# Mutations in a 69-residue minibinder against a DUF600 domain-containing protein from *Capnocytophaga canimorsus*

Target, DUF600 domain-containing protein (the stretch modelled may be one domain of it): MNTIEKHLTELCKKAIGEVSSEYWENISINITAIRKFVEVKAFYEEKGNFISFGSDVAFEALKLREEMYKLSPEKGAWFSAFLTIESNGQFHTHFEYDEKPKFDIEPSKEKYIDDLKTFPREEHLIPQWLKDIINS

Starting minibinder: MSEEERRERNERERERIIEKYGPRIQEAQKRADLGPAGQAEFRRLNAEYQREMSKIPNSGHELYHLPLD

Backbone model:
């Protein structure tokens, strides 16, 4: 199991342990991250109902983000992660490097500047919305 | 009250809470990089925000500012 896979598994196992129901059908974890500012939205599906729960996986998410950056630094760090865990133990991931993260509480301009300094990427891979925020 | 009206009321209340706390939390995140006092202020504001959000059914989300290295 590679390093990324180990960190991802640790995150998902922690989230599973946070669900109080024994009969969940799937778990969804949506993470937005800019530098050290993290928002986590988690819910599980049971009998057609979506129930939100508190998921304390910000540290694990930032560690995963850092390790993924080390593997492909030319791409920078992802802004959003969308994880789905099925009851059979399979999980699916999507890491979003381009679309602006959808925070309920928007990070400050200074956070975006600091994040790009910490996790630089090739110029042509910097999305326009980020250039707009930094130059605003 | 219909189910649709309940959902619309809950969404309006959620938006009100975000507007009430958003600018204060955004400012506090700037100070959270400066040390333990800033981190404590962020956590206090976030706890108030989360307490208000918990009153709205199925509206919870977790917000963090972890310490710098």
């Amino acid at each position: 199991m590679n390093t990324i896979e180990k960190h991802l598994t640790e995150l998902c196992k922690k989230a599973i342990g946070e669900v109080s129901s024994e009969y969940w059908e799937n778990i969804s974890i949506n993470i937005t991250a800019i530098r050290k500012f993290v928002e986590v939205k988690a819910f599980y599906e049971e009998k057609g109902n979506f129930i939100s729960f508190g998921s304390d996986v910000a540290f694990e998410a930032l560690k995963l983000r850092e390790e993924m950056y080390k593997l492909s630094p030319e791409k920078g760090a992802w802004f959003s992660a969308f994880l789905t865990i099925e009851s059979n133990g399979q999980f699916h991931t999507h890491f979003e490097y381009d679309e602006k993260p959808k925070f309920d509480i928007e990070p400050s301009k200074e956070k975006y500047i600091d994040d790009l300094k910490t996790f630089p990427r090739e110029e042509h891979l910097i999305p326009q919305w980020l250039k707009d925020i930094i130059n605003s | 009250m219909s189910e649709e009206e309940r959902r619309e009321r809950n969404e309006r209340e959620r938006e009100r809470i975000i507007e009430k706390y958003g600018p204060r939390i955004q400012e506090a995140q700037k100070r959270a990089d400066l040390g333990p006092a800033g981190q404590a202020e962020f956590r206090r504001l976030n706890a108030e925000y989360q307490r208000e959000m918990s009153k709205i059914p199925n509206s919870g989300h977790e917000l963090y500012h972890l310490p710098l290295d």

The binding effects described here were all computed from predicted structures; none was measured at the bench.

The site on the target combined a strand edge (Phe37 to Ala42), a neighboring strand segment around Phe50 to Ser52, a helix face with Ala58, Phe59 and Leu62, and a loop running from Asp104 to Ser108 into a helix carrying Lys111. It was a mixed surface: greasy patches beside lysines and aspartates.

The starting binder met it with three elements. Its first helix lay along the 104 to 111 region, with Asp33 forming a salt bridge to target Lys111. Its second helix contributed Phe42 and Tyr49. Its C-terminal strand, through Glu62 and Tyr64, paired backbone to backbone with target Val40 and Val38, and Leu66 continued that pairing at target Lys36. This design was the first current lead, and each candidate below was compared with the lead of its moment.

## The first helix and the turn before the strand

According to the structural model, p.Gln26Leu decreased binding to the target. In the current lead, the Gln26 side chain, on the first helix, hydrogen-bonded to the backbone of target Glu106 and rested on Ser108. The model gave no reliable placement for Leu26. A likely reason is that leucine, being nonpolar, could not replace that hydrogen bond. The lead stayed unchanged.

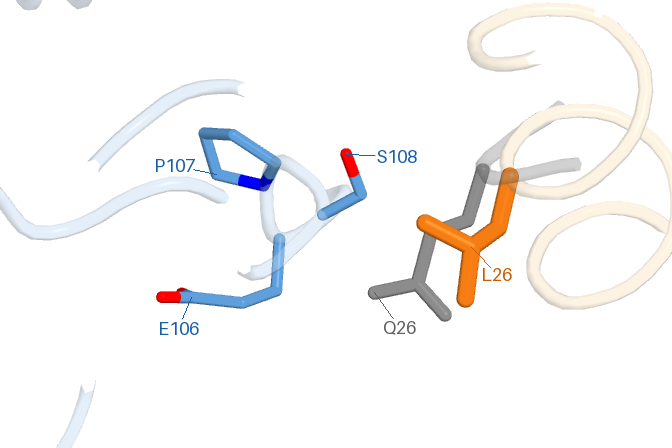
Close-up of p.Gln26Leu, with the old side chain in gray, the new one in orange and target residues Glu106, Pro107 and Ser108 in blue. Here and below, any dashes link polar atoms that lie close in one sampled model; only those that persist from model to model count as bonds in the text.

For p.Gly60Lys, the predicted direction of binding was downward, and steeply so. Gly60 sat in the loop leading into the binder's strand, with only marginal contact to target Ser52. The candidate's docking could not be modelled dependably, so no new contacts can be described. The probable problem was bulk, since glycine has no side chain and lysine has a long one. The mutation was not carried forward.

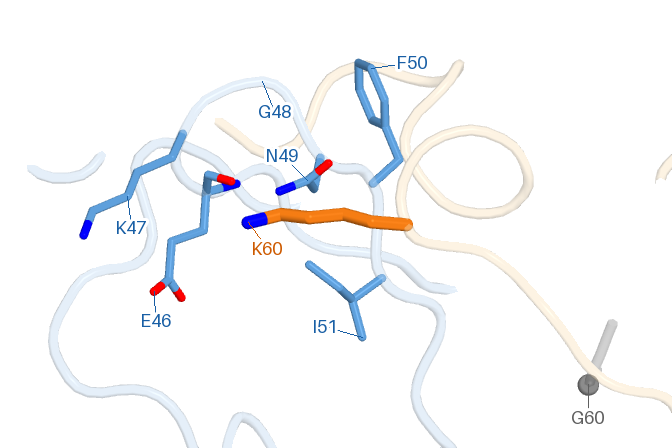
Close-up of p.Gly60Lys, the variant laid onto the earlier design's pose, with target residues Glu46 to Ile51 drawn.

Variant p.Gly60Met behaved, in the predictions, as a severely compromised binder. It changed the same loop glycine beside target Ser52, this time to an uncharged side chain, and again the interface was not predicted with confidence. Size is the feature methionine shares with lysine, so it remains the simplest inference for both candidates. Gly60 was kept.

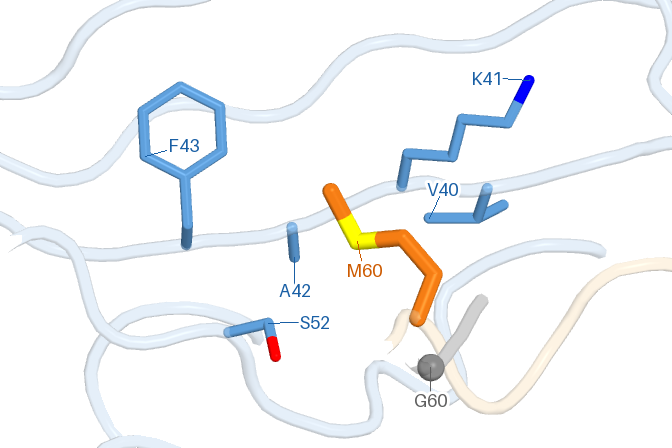
Close-up of p.Gly60Met, with target residues Val40, Lys41, Ala42, Phe43 and Ser52 drawn.

It was p.Asp33Gln whose consequences were computed next: binding worsened greatly. Asp33, near the end of the first helix, had formed a salt bridge with target Lys111. Glutamine is polar but carries no charge, so it could not restore that pairing, which probably contributed to the loss. The model did not settle on a trustworthy arrangement for the candidate, and the current lead kept Asp33.

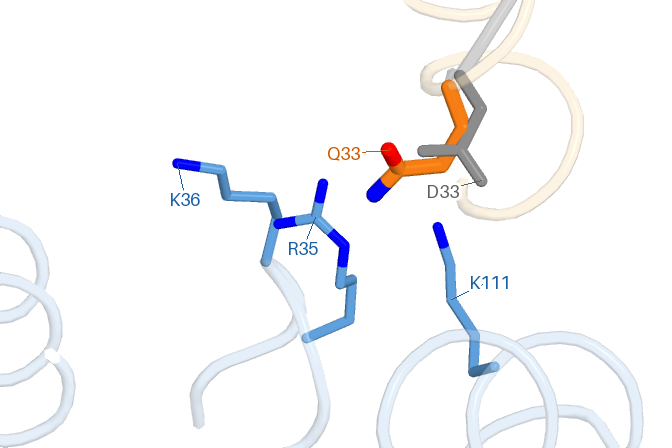
Close-up of p.Asp33Gln, the variant laid onto the earlier design's pose, with target residues Arg35, Lys36 and Lys111 drawn.

## The binder strand, its approach and the second helix

Were the binder to take on p.Tyr64Met, the expected result would be a loss of binding. Tyr64, in the strand, had paired with the backbone of target Val38, touched Val38, Val40, Asp56 and Ala58, and hydrogen-bonded through its side chain to Asp56 and to the backbone of Ser55. Met64 kept the strand pairing and the contact with Ala58 but lost the rest. The missing polar side-chain bonds, which methionine cannot make, plausibly explain the result. Tyr64 stayed.

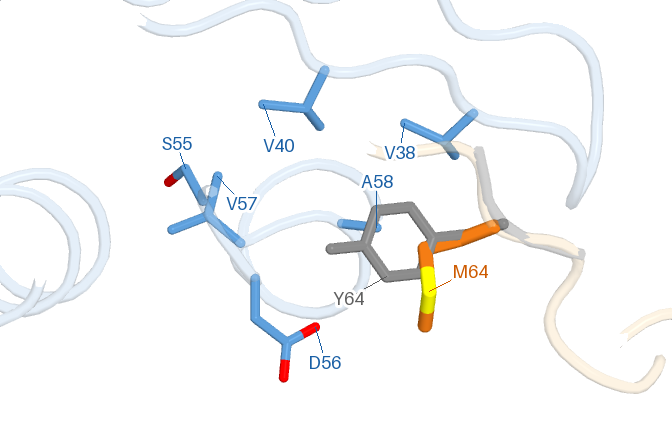
Close-up of p.Tyr64Met, with target residues Val38, Val40, Ser55, Asp56, Val57 and Ala58 drawn.

The likely effect of p.His61Arg was that binding got stronger. His61, just ahead of the strand, had rested against target Glu39, Lys41 and Asp104. Arg61 kept the last two neighbors and formed a salt bridge with Asp104. There was a price: it also sat near the like-charged Lys41, and the binder's Arg14 gave up its own salt bridge with Asp104. The gain may reflect a firmer positive charge facing the aspartate. This candidate became the current lead, carrying Arg61.

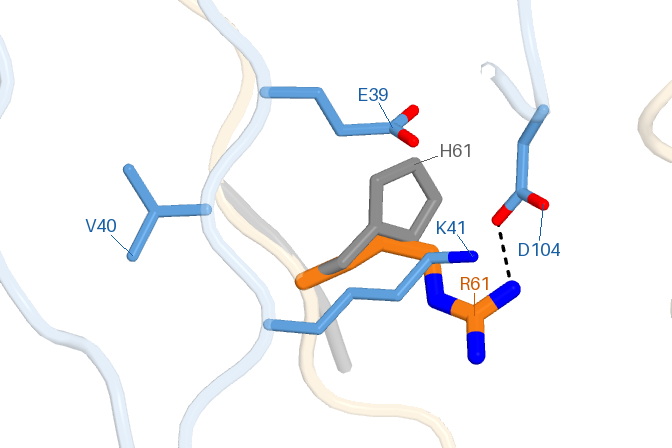
Close-up of p.His61Arg, with target residues Glu39, Val40, Lys41 and Asp104 drawn.

According to the structural model, p.Phe42Tyr strongly decreased binding to the target. Phe42, on the second helix, had lain against target Phe37, one aromatic ring near another. Tyrosine preserves the ring but adds a polar hydroxyl, which may have been unwelcome in that greasy contact. The candidate's placement was too uncertain to show where the new group went. Phe42 remained in the lead.

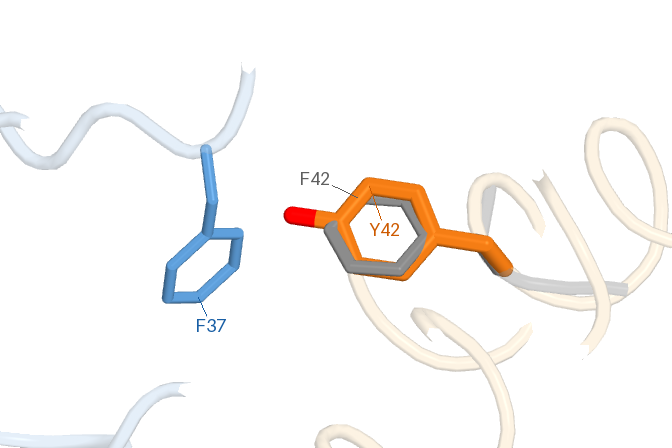
Close-up of p.Phe42Tyr, the variant laid onto the earlier design's pose, with target residue Phe37 drawn.

For p.Arg61Tyr, tested on the lead that already carried Arg61, the predicted direction was sharply downward. The salt bridge with target Asp104 disappeared, and Tyr61 lay against Lys41 and Phe43 instead. On the first helix, Gln26 also lost its hydrogen bond to the backbone of Pro107. An aromatic ring offered new contact but no positive charge for the aspartate, which probably weighed against it. Arg61 was retained.

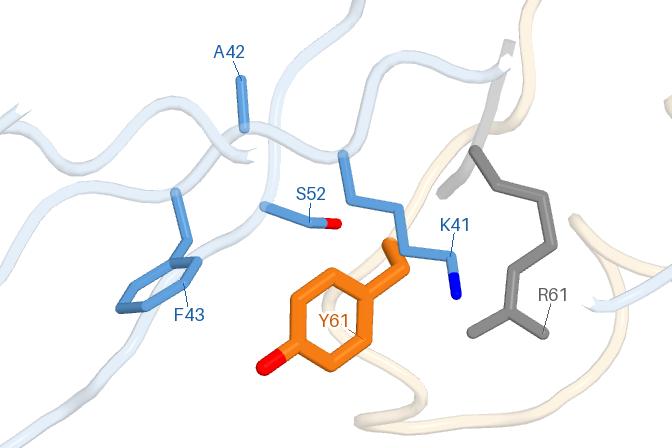
Close-up of p.Arg61Tyr, the old binder laid onto the new pose, with target residues Lys41, Ala42, Phe43 and Ser52 drawn.

## The helix core, the 58 loop and the C-terminal tail

Variant p.Ile25Val behaved, by computation, as a compromised binder. Ile25, on the first helix, had touched target Ile105. Val25 still did, and reached Phe37 as well. Around it, however, the binder's Leu63 lost its contact with Ile105, and Gln29 lost a hydrogen bond to the backbone of Glu106. Valine is smaller than isoleucine, and it may have filled this nonpolar spot less completely. Ile25 was kept.

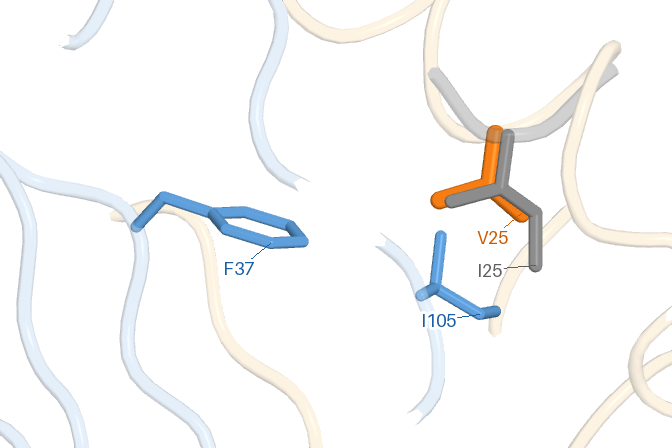
Close-up of p.Ile25Val, with target residues Phe37 and Ile105 drawn.

It was p.Asn58Thr whose consequences were predicted next: binding worsened greatly. Asn58, in the loop between the second helix and the strand, had hydrogen-bonded through its side chain to the backbone of target Phe50 and Ser52 and to Ser52 itself, while resting on Ile51. Threonine is polar too, but it lacks the amide group that made those bonds, a likely reason for the drop. No dependable pose emerged for the candidate, and Asn58 stayed.

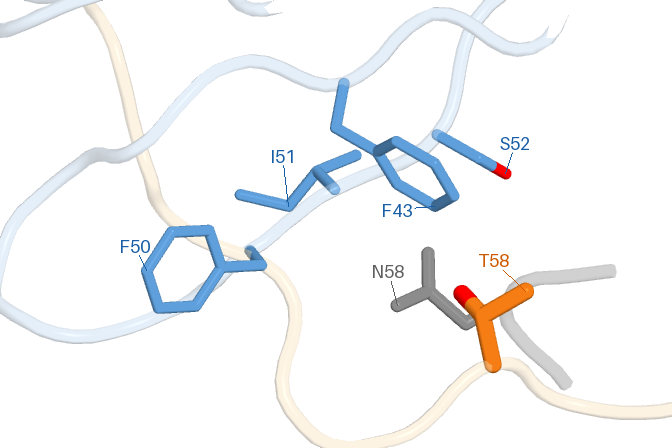
Close-up of p.Asn58Thr, the variant laid onto the earlier design's pose, with target residues Phe43, Phe50, Ile51 and Ser52 drawn.

Were the binder to take on p.Gly22Tyr together with p.Leu66Val, the expected result would be a large loss of binding. Gly22, on the first helix, had only grazed target Ile105. Leu66, in the C-terminal tail, paired with the backbone of Lys36 and lay against Lys36, Ala58, Phe59 and Leu62. With no reliable new pose and two changes made at once, the loss cannot be assigned to either; added bulk at 22 and reduced bulk at 66 are both possible culprits. Neither mutation was carried forward.

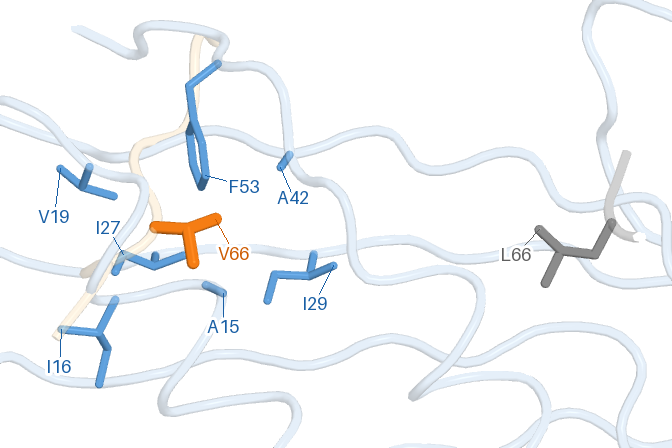
Close-up of p.Leu66Val, the variant laid onto the earlier design's pose, with target residues Ala15, Ile16, Val19, Ile27, Ile29, Ala42 and Phe53 drawn.

The likely effect of p.Gln29Ser was that binding got stronger. Gln29, on the first helix, had touched target Phe37 and Pro107, and its side chain had hydrogen-bonded to the backbone of Glu106 and Ser108. Ser29 kept Phe37, lost those side-chain bonds, and gained a hydrogen bond from its own backbone to Lys111. On paper this looks like a net loss of contact, so the listed interactions do not explain the improvement. The new current lead carried Arg61 and Ser29.

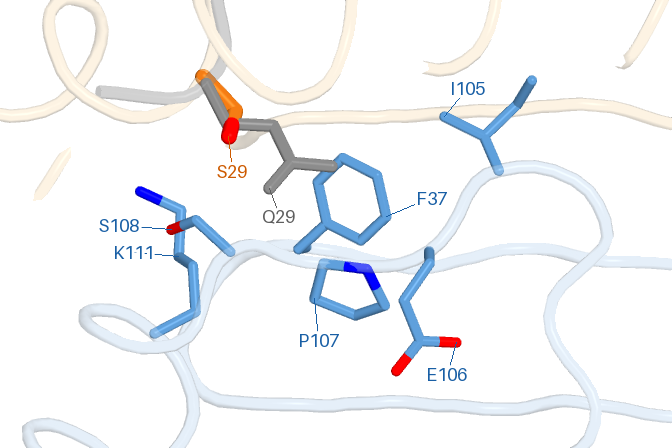
Close-up of p.Gln29Ser, with target residues Phe37, Ile105, Glu106, Pro107, Ser108 and Lys111 drawn.

According to the structural model, p.Lys30His combined with p.Leu66Asp strongly decreased binding to the target. Lys30, on the first helix, had rested on Ser108 and Glu110; His30 made only faint contact with Ser108 and Lys111. Leu66 had sat among Lys36, Ala58, Phe59 and Leu62, whereas Asp66 held no stable contact, and the whole binder shifted. A charged side chain suits such a greasy pocket poorly, which may have mattered, but the pair was not separated. Lys30 and Leu66 both stayed.

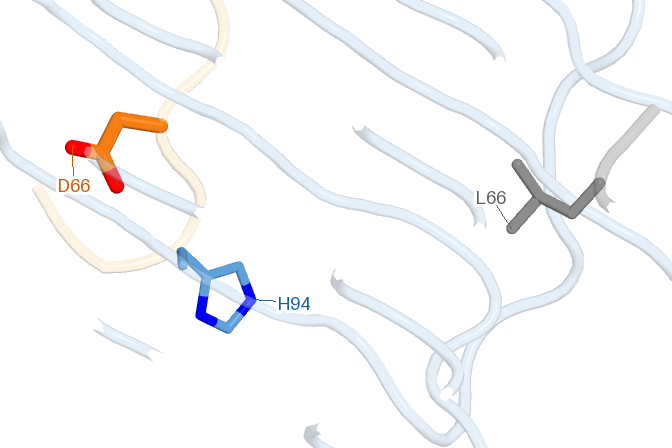
Close-up of p.Leu66Asp, the old binder laid onto the new pose, with target residue His94 drawn.

For p.Glu62Lys and p.Leu66Phe, made together, the predicted direction of binding was upward. Residue 62, in the strand, kept its backbone pairing with target Val40 and its contact with Gly54, and as lysine it added a salt bridge with Asp56. Phe66 kept all of Leu66's contacts and also reached Val38. Tyr64 lost its bond to the backbone of Ser55. New charge pairing and a larger nonpolar side chain could each have helped, but their shares are unknown. Both mutations joined Arg61 and Ser29 in the current lead.

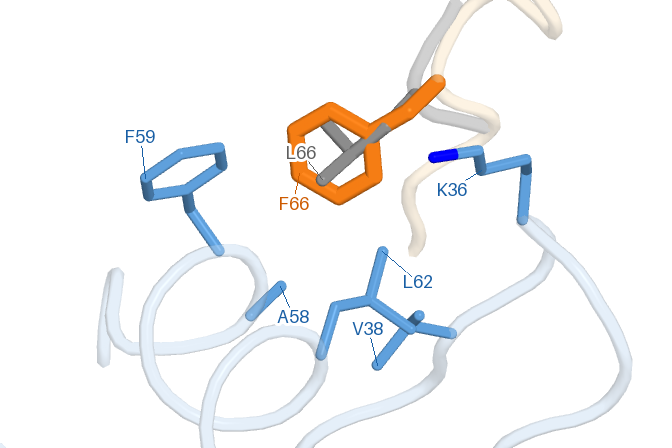
Close-up of p.Leu66Phe, with target residues Lys36, Val38, Ala58, Phe59 and Leu62 drawn.

## The end of the second helix and the start of the first

Variant p.Ser54Ala behaved, as predicted, as a binder roughly equivalent to the current lead. Ser54, on the second helix, had no lasting contact with the target, and neither did Ala54. Trimming a small polar side chain that touched nothing would be expected to matter little. The lead was left as it was.

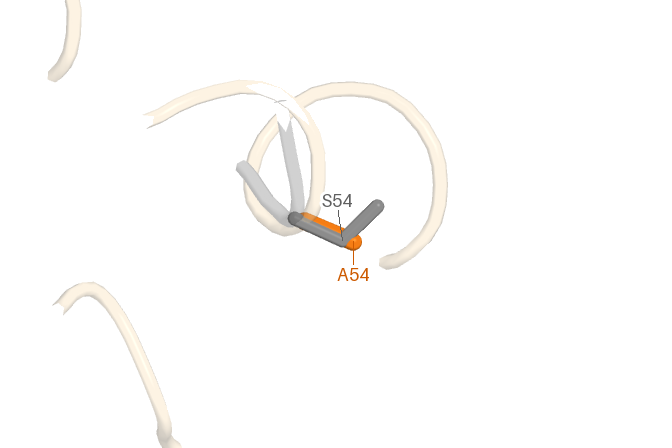
Close-up of p.Ser54Ala, with no target residue near enough to be drawn.

It was p.Glu8Ala whose consequences were computed here: binding held at about the same level. Glu8, toward the beginning of the first helix, made no stable contact with the target, and Ala8 made none either. Removing its negative charge therefore broke no listed interaction. The mutation was not carried forward.

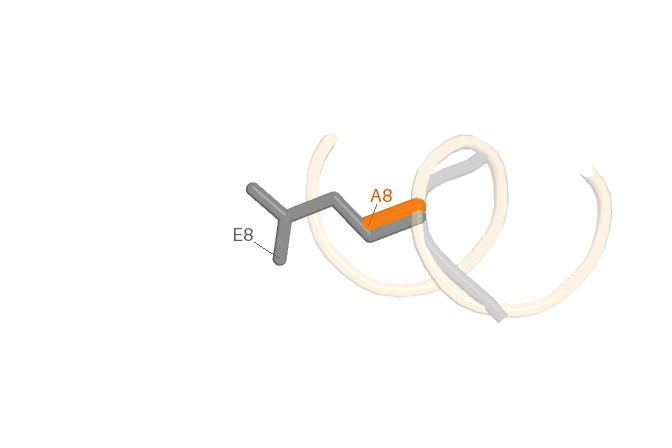
Close-up of p.Glu8Ala, with no target residue near enough to be drawn.

## The whole interface

The best design overall carried p.His61Arg, p.Gln29Ser, p.Glu62Lys and p.Leu66Phe, and its binding was predicted to be far stronger than that of the starting binder: MSEEERRERNERERERIIEKYGPRIQEASKRADLGPAGQAEFRRLNAEYQREMSKIPNSGRKLYHFPLD

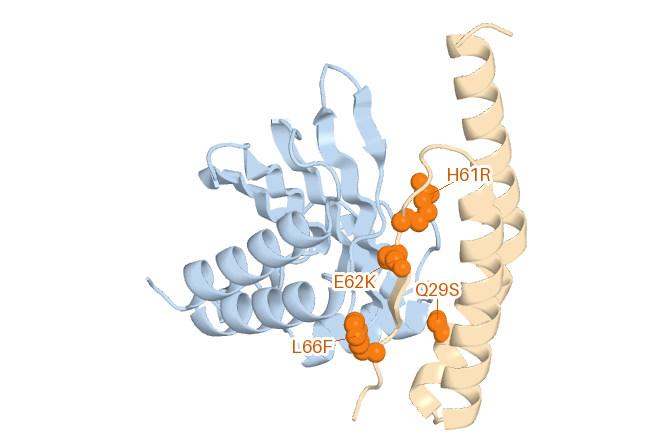
The whole final complex, with the target in pale blue, the binder in pale orange and the side chains that differ from the start as orange spheres.

## What this target wants from a binder

The predictions favored a binder whose strand pairs with target Val38 and Val40 and whose tail fills the nonpolar patch around Ala58, Phe59 and Leu62. At position 66, a large nonpolar side chain looked best: phenylalanine appeared in an improved candidate, valine and aspartate in much weaker ones. Each came with a second mutation, so that lesson is suggestive only.

Charge appeared to matter where the target offers a partner. Arginine at 61, facing Asp104, was favored over both histidine and tyrosine, and aspartate at 33, facing Lys111, over glutamine. Lysine at 62, facing Asp56, is promising but was never tested apart from Phe66.

Polar side chains that bond to the target were best kept at 26, 58 and 64, where glutamine, asparagine and tyrosine outperformed the single replacement tried at each. Nonpolar contacts favored isoleucine at 25 and phenylalanine at 42, even over close relatives. Position 29 was a caution against counting contacts, because serine was preferred over a glutamine that made more of them.

The predictions advised against side chains at Gly60, against losing charge at 33 or 61, and against adding a hydroxyl at 42. Positions 8 and 54, away from the target, tolerated alanine with little predicted effect, so they offer room for changes made for other reasons.